Biochemist: The target is a DUF2267 domain-containing protein from Actinomycetes.

Target sequence: MKYNEFIEAVAGRVGGSQDEAAVLAVAVLATLAERLTADEAHDLSSELPKALQGPLRGRRSRPAEAFGVDEFVRRVAERAGVGPDRARVGTRAVFATLHEAVSGGEFRDVVAQLPPEFADLIETVPRHTRAPG

Starting minibinder sequence: SKDERQVRAATVVASKTYIEFIPEIPTDDEIRRFVVEDSDITKPDVVERIVRRARAQIDAAFARRAA

A model of the two together, with the target as the first chain:
Amino acid sequence: MKYNEFIEAVAGRVGGSQDEAAVLAVAVLATLAERLTADEAHDLSSELPKALQGPLRGRRSRPAEAFGVDEFVRRVAERAGVGPDRARVGTRAVFATLHEAVSGGEFRDVVAQLPPEFADLIETVPRHTRAPG
Amino acid sequence: SKDERQVRAATVVASKTYIEFIPEIPTDDEIRRFVVEDSDITKPDVVERIVRRARAQIDAAFARRAA
Repeated sequence: MKYNEFIEAVAGRVGGSQDEAAVLAVAVLATLAERLTADEAHDLSSELPKALQGPLRGRRSRPAEAFGVDEFVRRVAERAGVGPDRARVGTRAVFATLHEAVSGGEFRDVVAQLPPEFADLIETVPRHTRAPG
Repeated sequence: SKDERQVRAATVVASKTYIEFIPEIPTDDEIRRFVVEDSDITKPDVVERIVRRARAQIDAAFARRAA
């Protein structure tokens, strides 16, 4: 999946602008880099377009942190400058887009490092049409 | 326009990368490579608009840190 396609897919899933989708994508990837082992974050980044690799590679030397879904969403909200509900929607949108963008094996490897409480975030999120306007 | 939406989104990603994750002031060529690699953004004028805007945001952020 190309960079532009990734951002458009996130925007379609959150029902928002491409600007907001870009902010949310970076926020989720950066938070994911803290939650995954450095090796898994690097492997995930290798299946993403160049523009999206920075958040996952910028934390390579740090050990994985063991936080749950509430802290994950809180960090996304803080990074993206949005409320917790919007951060949760954005997190689901990014995970669903990652599922499309990377190999099934790579996505399963990511999910395997996440505790079961992440199940709600990993559920498939359909793309929305533009809001009526 | 579609081009303007692409410019805004790619500018956000490029600027955040160099401000937050690679905290160094990049050259225009580094930003350009960052934007073009693995993307559907092929129009030269769109690419140059992203480079210009991202550079401006990166420079402003570093100036704020220096002040």

Structural biologist: Every structure and outcome here is computed rather than measured, with each effect drawn from comparing predicted interfaces.

Biochemist: Does Arg5Phe + Phe34Glu improve the binder's affinity?

Structural biologist: No, predicted affinity drops, so the starting design remains the current lead. Binder Arg5 only grazes target Gln18, while binder Phe34, in helix 2, rests on target Ala51. The variant cannot be placed reliably. Putting a charge against alanine may be costly, but either mutation could be responsible.

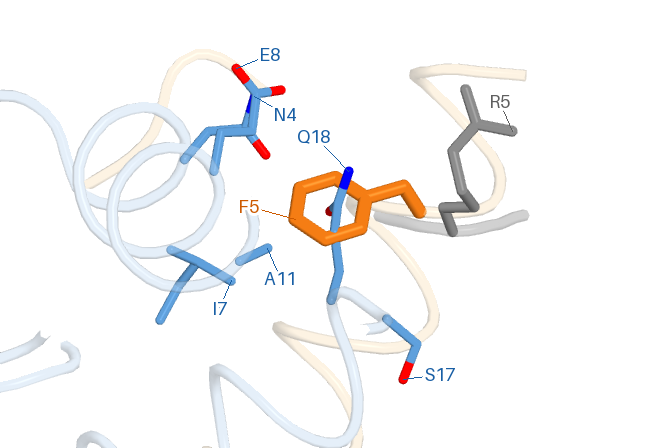
Binder Arg5Phe overlaid on the earlier pose near target Asn4, Ser17 and Gln18, with the old side chain gray, the new one orange and target residues blue. Throughout, dashed lines are the polar contacts of just the one model drawn; only those that persist from model to model count as bonds in the text.

Biochemist: How would you categorise Lys16Ile + Asp38Tyr: affinity-enhancing, reducing or neutral?

Structural biologist: Affinity-reducing, by prediction. Binder Lys16, in helix 1, lies against target Val23 and Val26. Binder Asp38, in helix 2, touches target Pro49 and shares a backbone hydrogen bond with target Tyr3. Tyrosine may crowd that close approach, but no dependable pose emerges and the two effects cannot be separated.

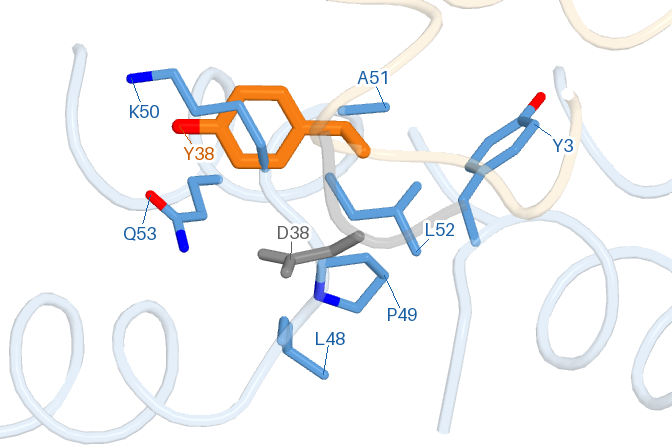
Binder Asp38Tyr overlaid on the earlier pose near target Tyr3, Pro49 and Lys50.

Biochemist: If Ala9Val were the only change, would binding remain the same?

Structural biologist: No, it is predicted to decrease. Binder Ala9, in helix 1, sits against target Gln18, and its backbone hydrogen-bonds to target Tyr3. The variant's placement is uncertain, but I suspect there is little room for a branched side chain.

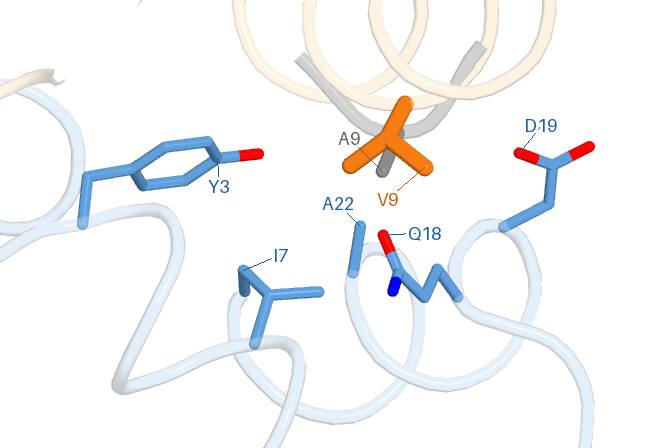
Binder Ala9Val with target Tyr3, Gln18 and Ala22.

Biochemist: Is Arg5Glu better, worse or the same as the current lead?

Structural biologist: Better in the prediction, and it becomes the current lead. Where arginine only brushes target Gln18, binder Glu5 settles against it and hydrogen-bonds to its backbone. A carboxylate can accept a bond from a backbone amide, which may help here.

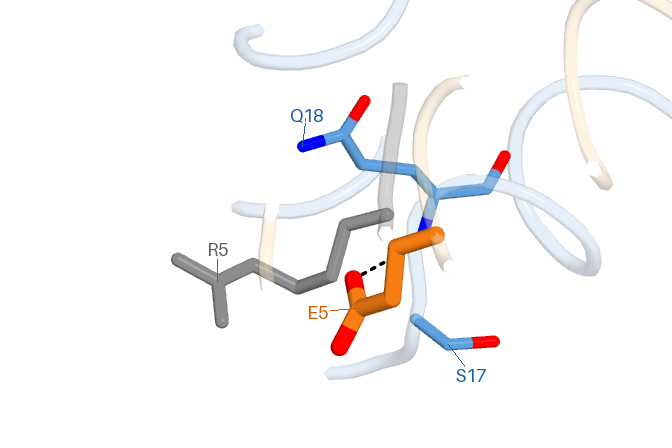
Binder Arg5Glu with target Ser17 and Gln18.

Biochemist: Does Phe34Tyr raise, lower or preserve binding?

Structural biologist: It lowers predicted binding. Binder Tyr34 keeps the contact with target Ala51, hydrogen-bonds to its backbone and reaches target Lys50. Binder Val13 and Asp40 also pick up target Val26 and Asn4, respectively. These added contacts do not explain the loss.

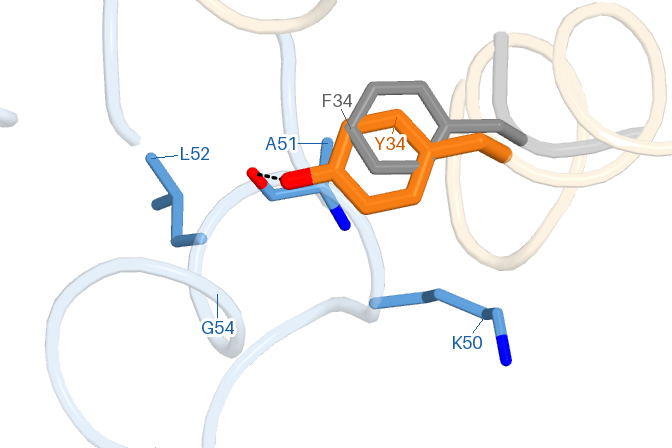
Binder Phe34Tyr with target Lys50, Ala51, Leu52 and Gly54.

Biochemist: If Phe21Asn were built, would it beat the current lead?

Structural biologist: Probably not; it is predicted to fall far short. Binder Phe21, in helix 1, covers target Val26, Ala30, Gly54 and Pro55. That largely nonpolar patch suits an aromatic ring, and a small polar amide is presumably a poor substitute. The variant finds no convincing docking position.

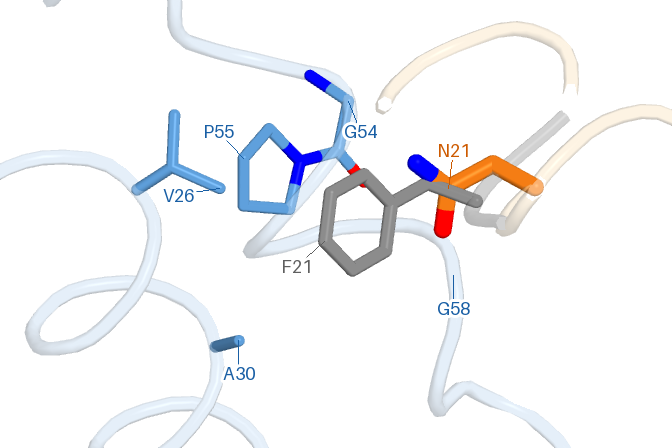
Binder Phe21Asn with target Val26, Ala30, Gly54 and Pro55.

Biochemist: Could you tell me whether Lys16Leu + Thr17Glu improves affinity?

Structural biologist: No, modelled affinity drops sharply. In the current lead, binder Lys16 only skims target Val26, as binder Thr17 does target Ala51. Such light contacts explain little, and the variant has no reliable pose. A carboxylate near those nonpolar residues may be unwelcome, though the leucine could also contribute.

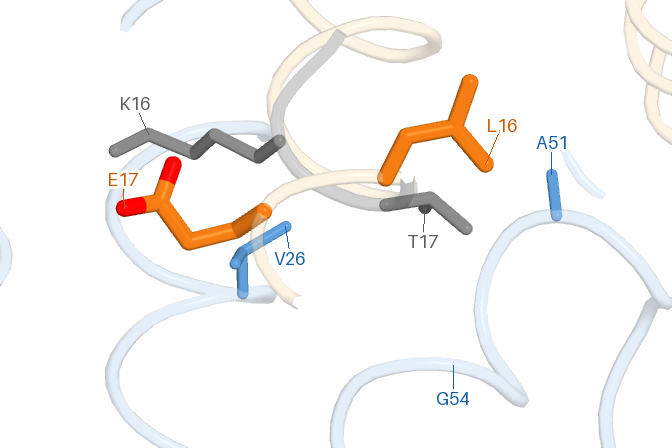
Binder Lys16Leu + Thr17Glu overlaid on the earlier pose near target Val26, Ala51 and Gly54.

Biochemist: Is Glu5Arg + Ala67Gln affinity-enhancing, reducing or neutral?

Structural biologist: Affinity-enhancing, as computed, and both are carried forward, leaving Gln67 as the only difference from the start. Binder Arg5 touches target Gln18 without glutamate's hydrogen bond, and the binder's terminal residue 67 has no lasting target contact in either form.

Elsewhere, the backbones of binder Val35 and Asp40 gain hydrogen bonds to target Tyr3 and Asn4, respectively, and binder Val12 meets target Ala22. Binder Gln6 loses its bond to target Asn4, while binder Ala9 and Val13 lose contacts with target Tyr3. Since this reverses an earlier favorable mutation, the gain has no clear explanation.

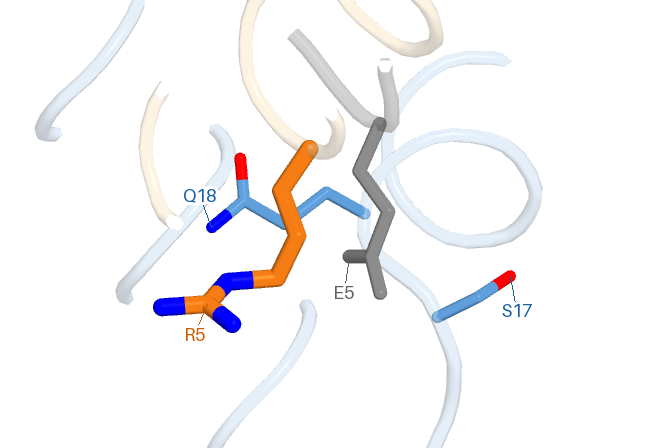
Binder Glu5Arg with target Ser17 and Gln18.

Biochemist: With only Ala9Gly + Phe34Tyr changed, would binding stay the same?

Structural biologist: No, it is expected to decrease greatly. Binder Ala9 and Phe34 rest on target Gln18 and Ala51, respectively, and the variant cannot be docked with confidence. Tyr34 is already unfavorable alone in an earlier trial, and glycine may add to the harm by loosening helix 1.

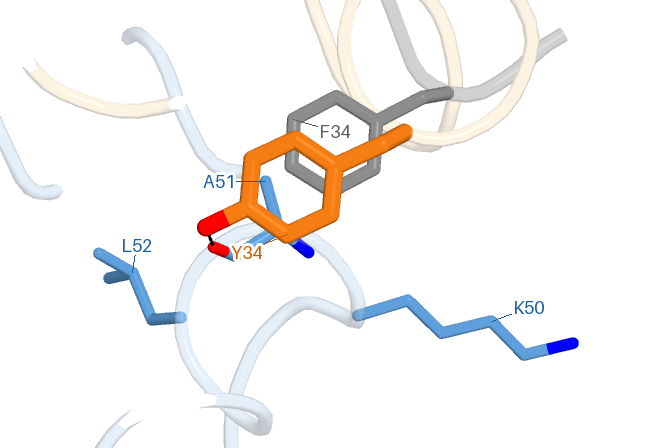
Binder Phe34Tyr with target Lys50, Ala51 and Leu52.

Biochemist: Is Gln6Arg better, worse or the same for binding?

Structural biologist: Far worse, by prediction. Binder Gln6, in helix 1, makes only glancing contact with target Asn4 and Gln18, and the arginine variant has no trustworthy pose. The contacts do not account for so large a loss.

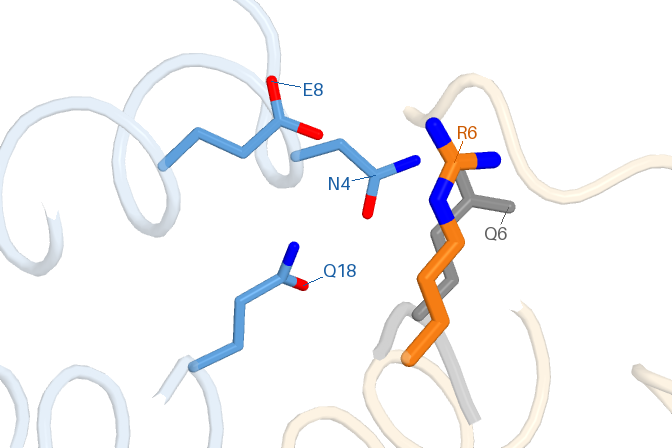
Binder Gln6Arg with target Asn4, Glu8 and Gln18.

Biochemist: Would Phe21Met + Glu37Asp raise, lower or preserve binding?

Structural biologist: It greatly lowers predicted binding. Binder Phe21 covers the target's nonpolar patch, and binder Glu37, in helix 2, forms a salt bridge with target Lys50. The variant docks differently, with neither new residue holding a contact. Losing the ring, shortening the acid or both may be responsible.

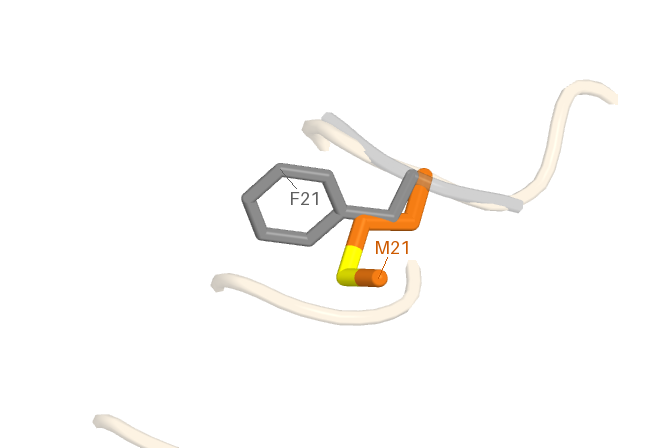
Binder Phe21Met, with the old binder overlaid on the new pose and no target residue near enough to draw.

Biochemist: Would a Lys16Glu variant beat the current lead?

Structural biologist: Probably not; it is modelled as far weaker. Binder Lys16 lies across target Val23 and Val26, while the variant has no clear placement. Lysine's long hydrocarbon stem may suit those valines, whereas glutamate is shorter and reverses the charge.

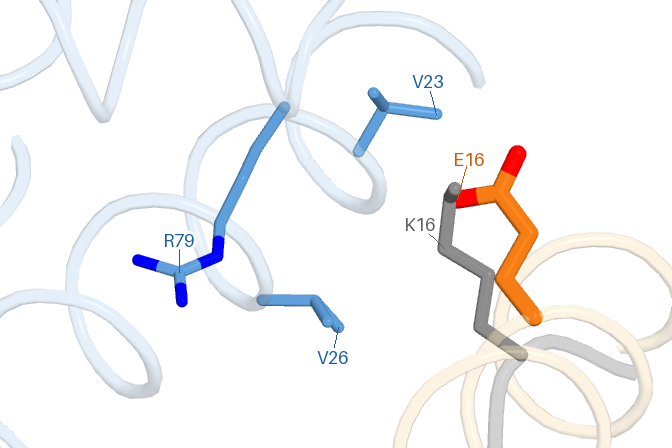
Binder Lys16Glu with target Val23, Val26 and Arg79.

Biochemist: Does Asp38Trp improve affinity?

Structural biologist: No, predicted affinity falls steeply. Binder Asp38 nestles against target Pro49 and hydrogen-bonds to the backbones of target Tyr3 and Lys50. No reliable complex emerges with tryptophan, whose large ring probably cannot fit where the chains approach so closely.

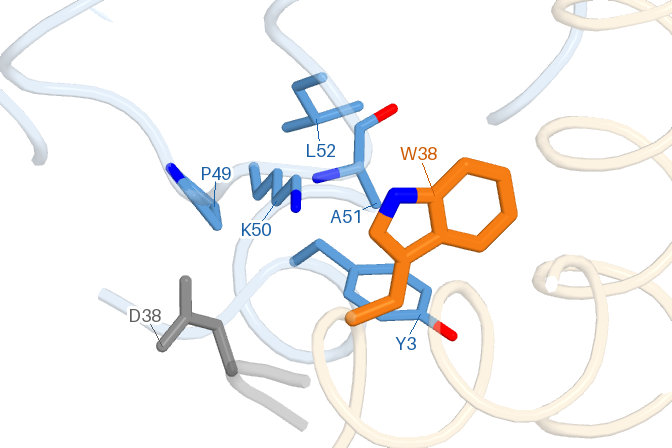
Binder Asp38Trp overlaid on the earlier pose near target Tyr3, Pro49 and Lys50.

Biochemist: How would you categorise the effect of Val35Ala + Asp38Glu on affinity?

Structural biologist: Strongly affinity-reducing in the prediction. Binder Val35 and Asp38 both use their backbones to hydrogen-bond to target Tyr3, and the variant's pose is unresolved. Trimming one side chain and lengthening the other may disturb how helix 2 sits, but neither can be singled out.

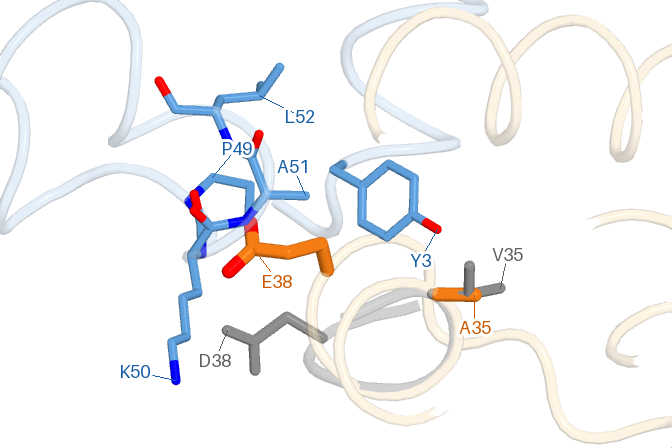
Binder Val35Ala + Asp38Glu overlaid on the earlier pose near target Tyr3, Pro49 and Lys50.

Biochemist: If Ser39Met were the only difference, would binding be unchanged?

Structural biologist: No, it is predicted to increase greatly, making this the current lead. Binder Ser39, in helix 2, touches target Tyr3, whereas methionine spans target Tyr3 and Ala51. Its flexible, nonpolar chain plausibly fills the space between the ring and the methyl group.

The neighbors adjust too. Binder Val13 trades target Ala51 for Tyr3, and binder Asp38 settles against target Lys50 and Ala51. Binder Val35 loses its bond to target Tyr3, and binder Glu37 stops leaning on target Lys50.

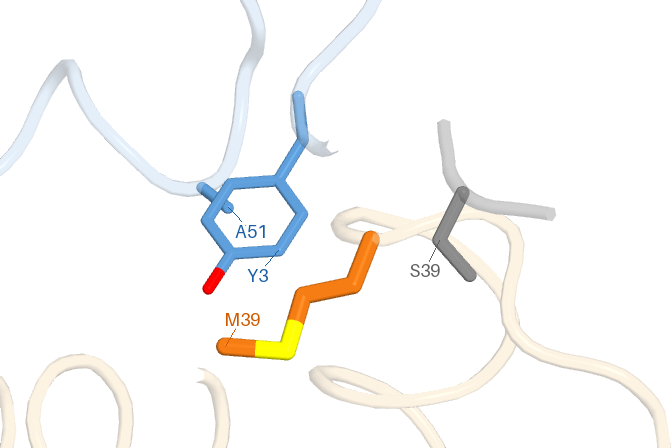
Binder Ser39Met near target Tyr3 and Ala51, with the old binder overlaid on the new pose.

Biochemist: In this background, is Ala9Val better, worse or the same?

Structural biologist: Far worse, as modelled. Binder residue 9 exchanges target Gln18 for Ala22, and the pose shifts. Binder Val12 loses target Ala22, and binder Phe21 loses target Val26. The extra bulk appears to push helix 1 out of place.

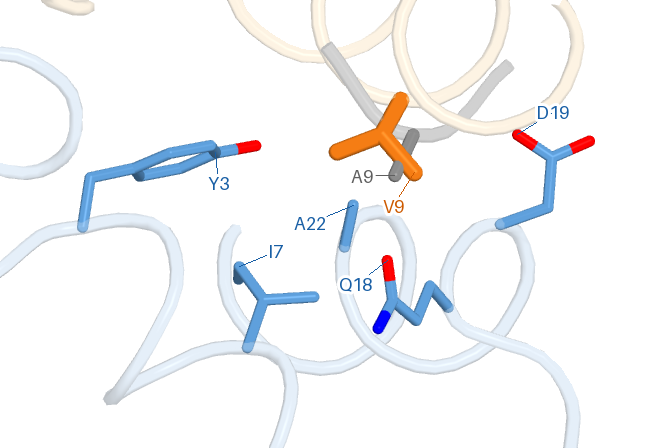
Binder Ala9Val with target Tyr3, Gln18, Asp19 and Ala22.

Biochemist: Does Arg5Glu + Glu24Arg raise, lower or preserve binding?

Structural biologist: It roughly preserves predicted binding, so the current lead stays. Binder Glu5 replaces a faint touch on target Gln18 with contacts to target Ser17 and Gln18, including the bond to the latter's backbone. Binder Ala9 gains target Asp19, while binder loop residue 24 has no stable target contact either way. The contacts do not explain why the earlier benefit of Glu5 is absent.

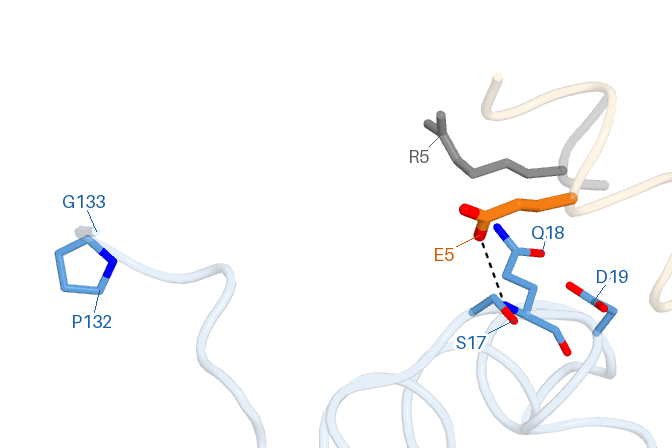
Binder Arg5Glu with target Ser17, Gln18 and Asp19.

Biochemist: Assuming Ala9Glu were built, would it beat the current lead?

Structural biologist: Probably not; its predicted binding falls far short. Binder Ala9 touches only target Gln18, whereas glutamate reaches target Tyr3, Ile7, Gln18 and Asp19 and hydrogen-bonds to the tyrosine. Squeezing an acid in beside target Asp19 probably costs more than those contacts return.

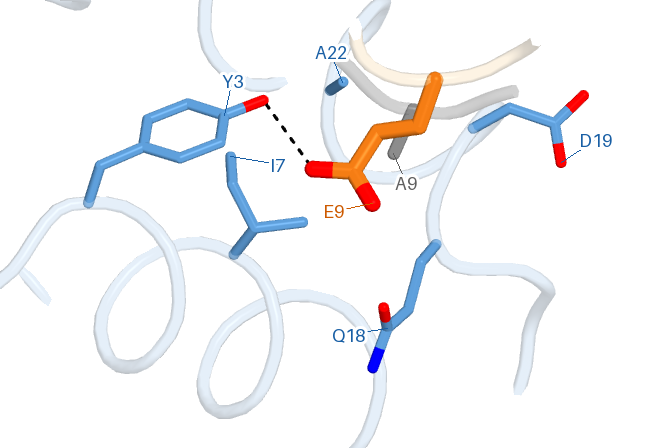
Binder Ala9Glu with target Tyr3, Ile7, Gln18 and Asp19.

Biochemist: Can you tell me whether Asp38Ser improves affinity?

Structural biologist: No, predicted affinity is about steady, and the mutation is not kept. Like aspartate, binder Ser38 rests on target Lys50 and Ala51 and shares a backbone hydrogen bond with the latter. With binder Met39 present, compact size seems to matter more here than charge.

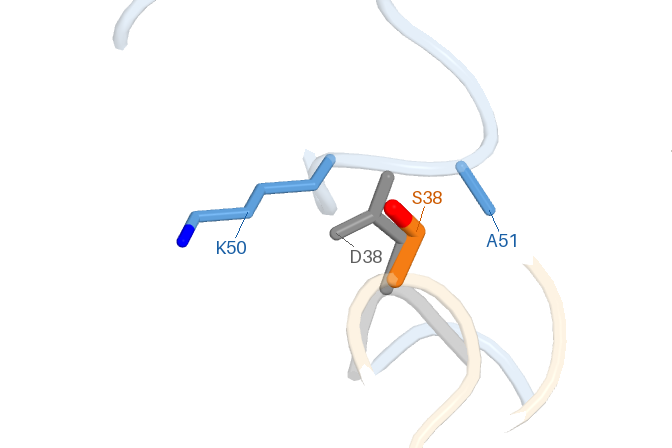
Binder Asp38Ser with target Lys50 and Ala51.

Biochemist: Which design is best overall?

Structural biologist: The one carrying Ser39Met + Ala67Gln, which has a confidently modelled interface and is predicted to bind far better than the start.

Final sequence: SKDERQVRAATVVASKTYIEFIPEIPTDDEIRRFVVEDMDITKPDVVERIVRRARAQIDAAFARRAQ

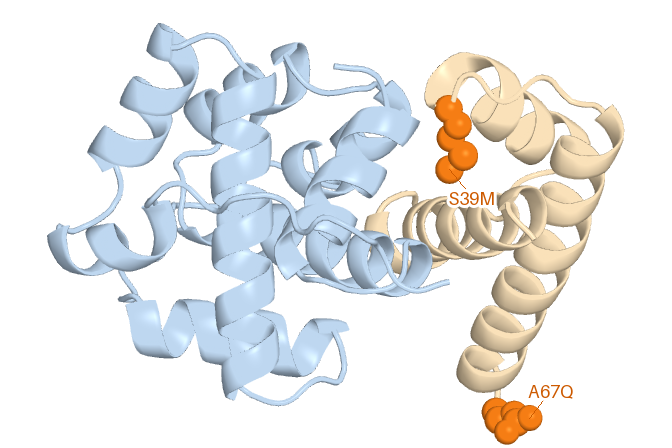
The whole final complex, with the target pale blue, the binder pale orange and the side chains of binder Met39 and Gln67 as orange spheres.

Biochemist: What does this target want from a binder?

Structural biologist: The predictions favor nonpolar contacts from two binder helices. In helix 1, that means an aromatic Phe21 over target Val26, Ala30, Gly54 and Pro55, a long Lys16 against target Val26, and a small Ala9 beside target Gln18. In helix 2, it means Met39 spanning target Tyr3 and Ala51, phenylalanine rather than tyrosine at 34, and a compact aspartate or serine at 38.

Other contacts support the final model but are never varied: binder Arg8 forms a salt bridge with target Asp19, binder Val12 meets target Ala22 and Val23, binder Val13 meets target Tyr3, and binder Pro23 touches target Arg59.

On the binder, the predictions argue against extra bulk at 9 or 38, glutamate at 16, arginine at 6 and losing the ring at 21. They also caution against trusting an added hydrogen bond, since binder Tyr34 and Glu9 each gain one while predicted binding weakens.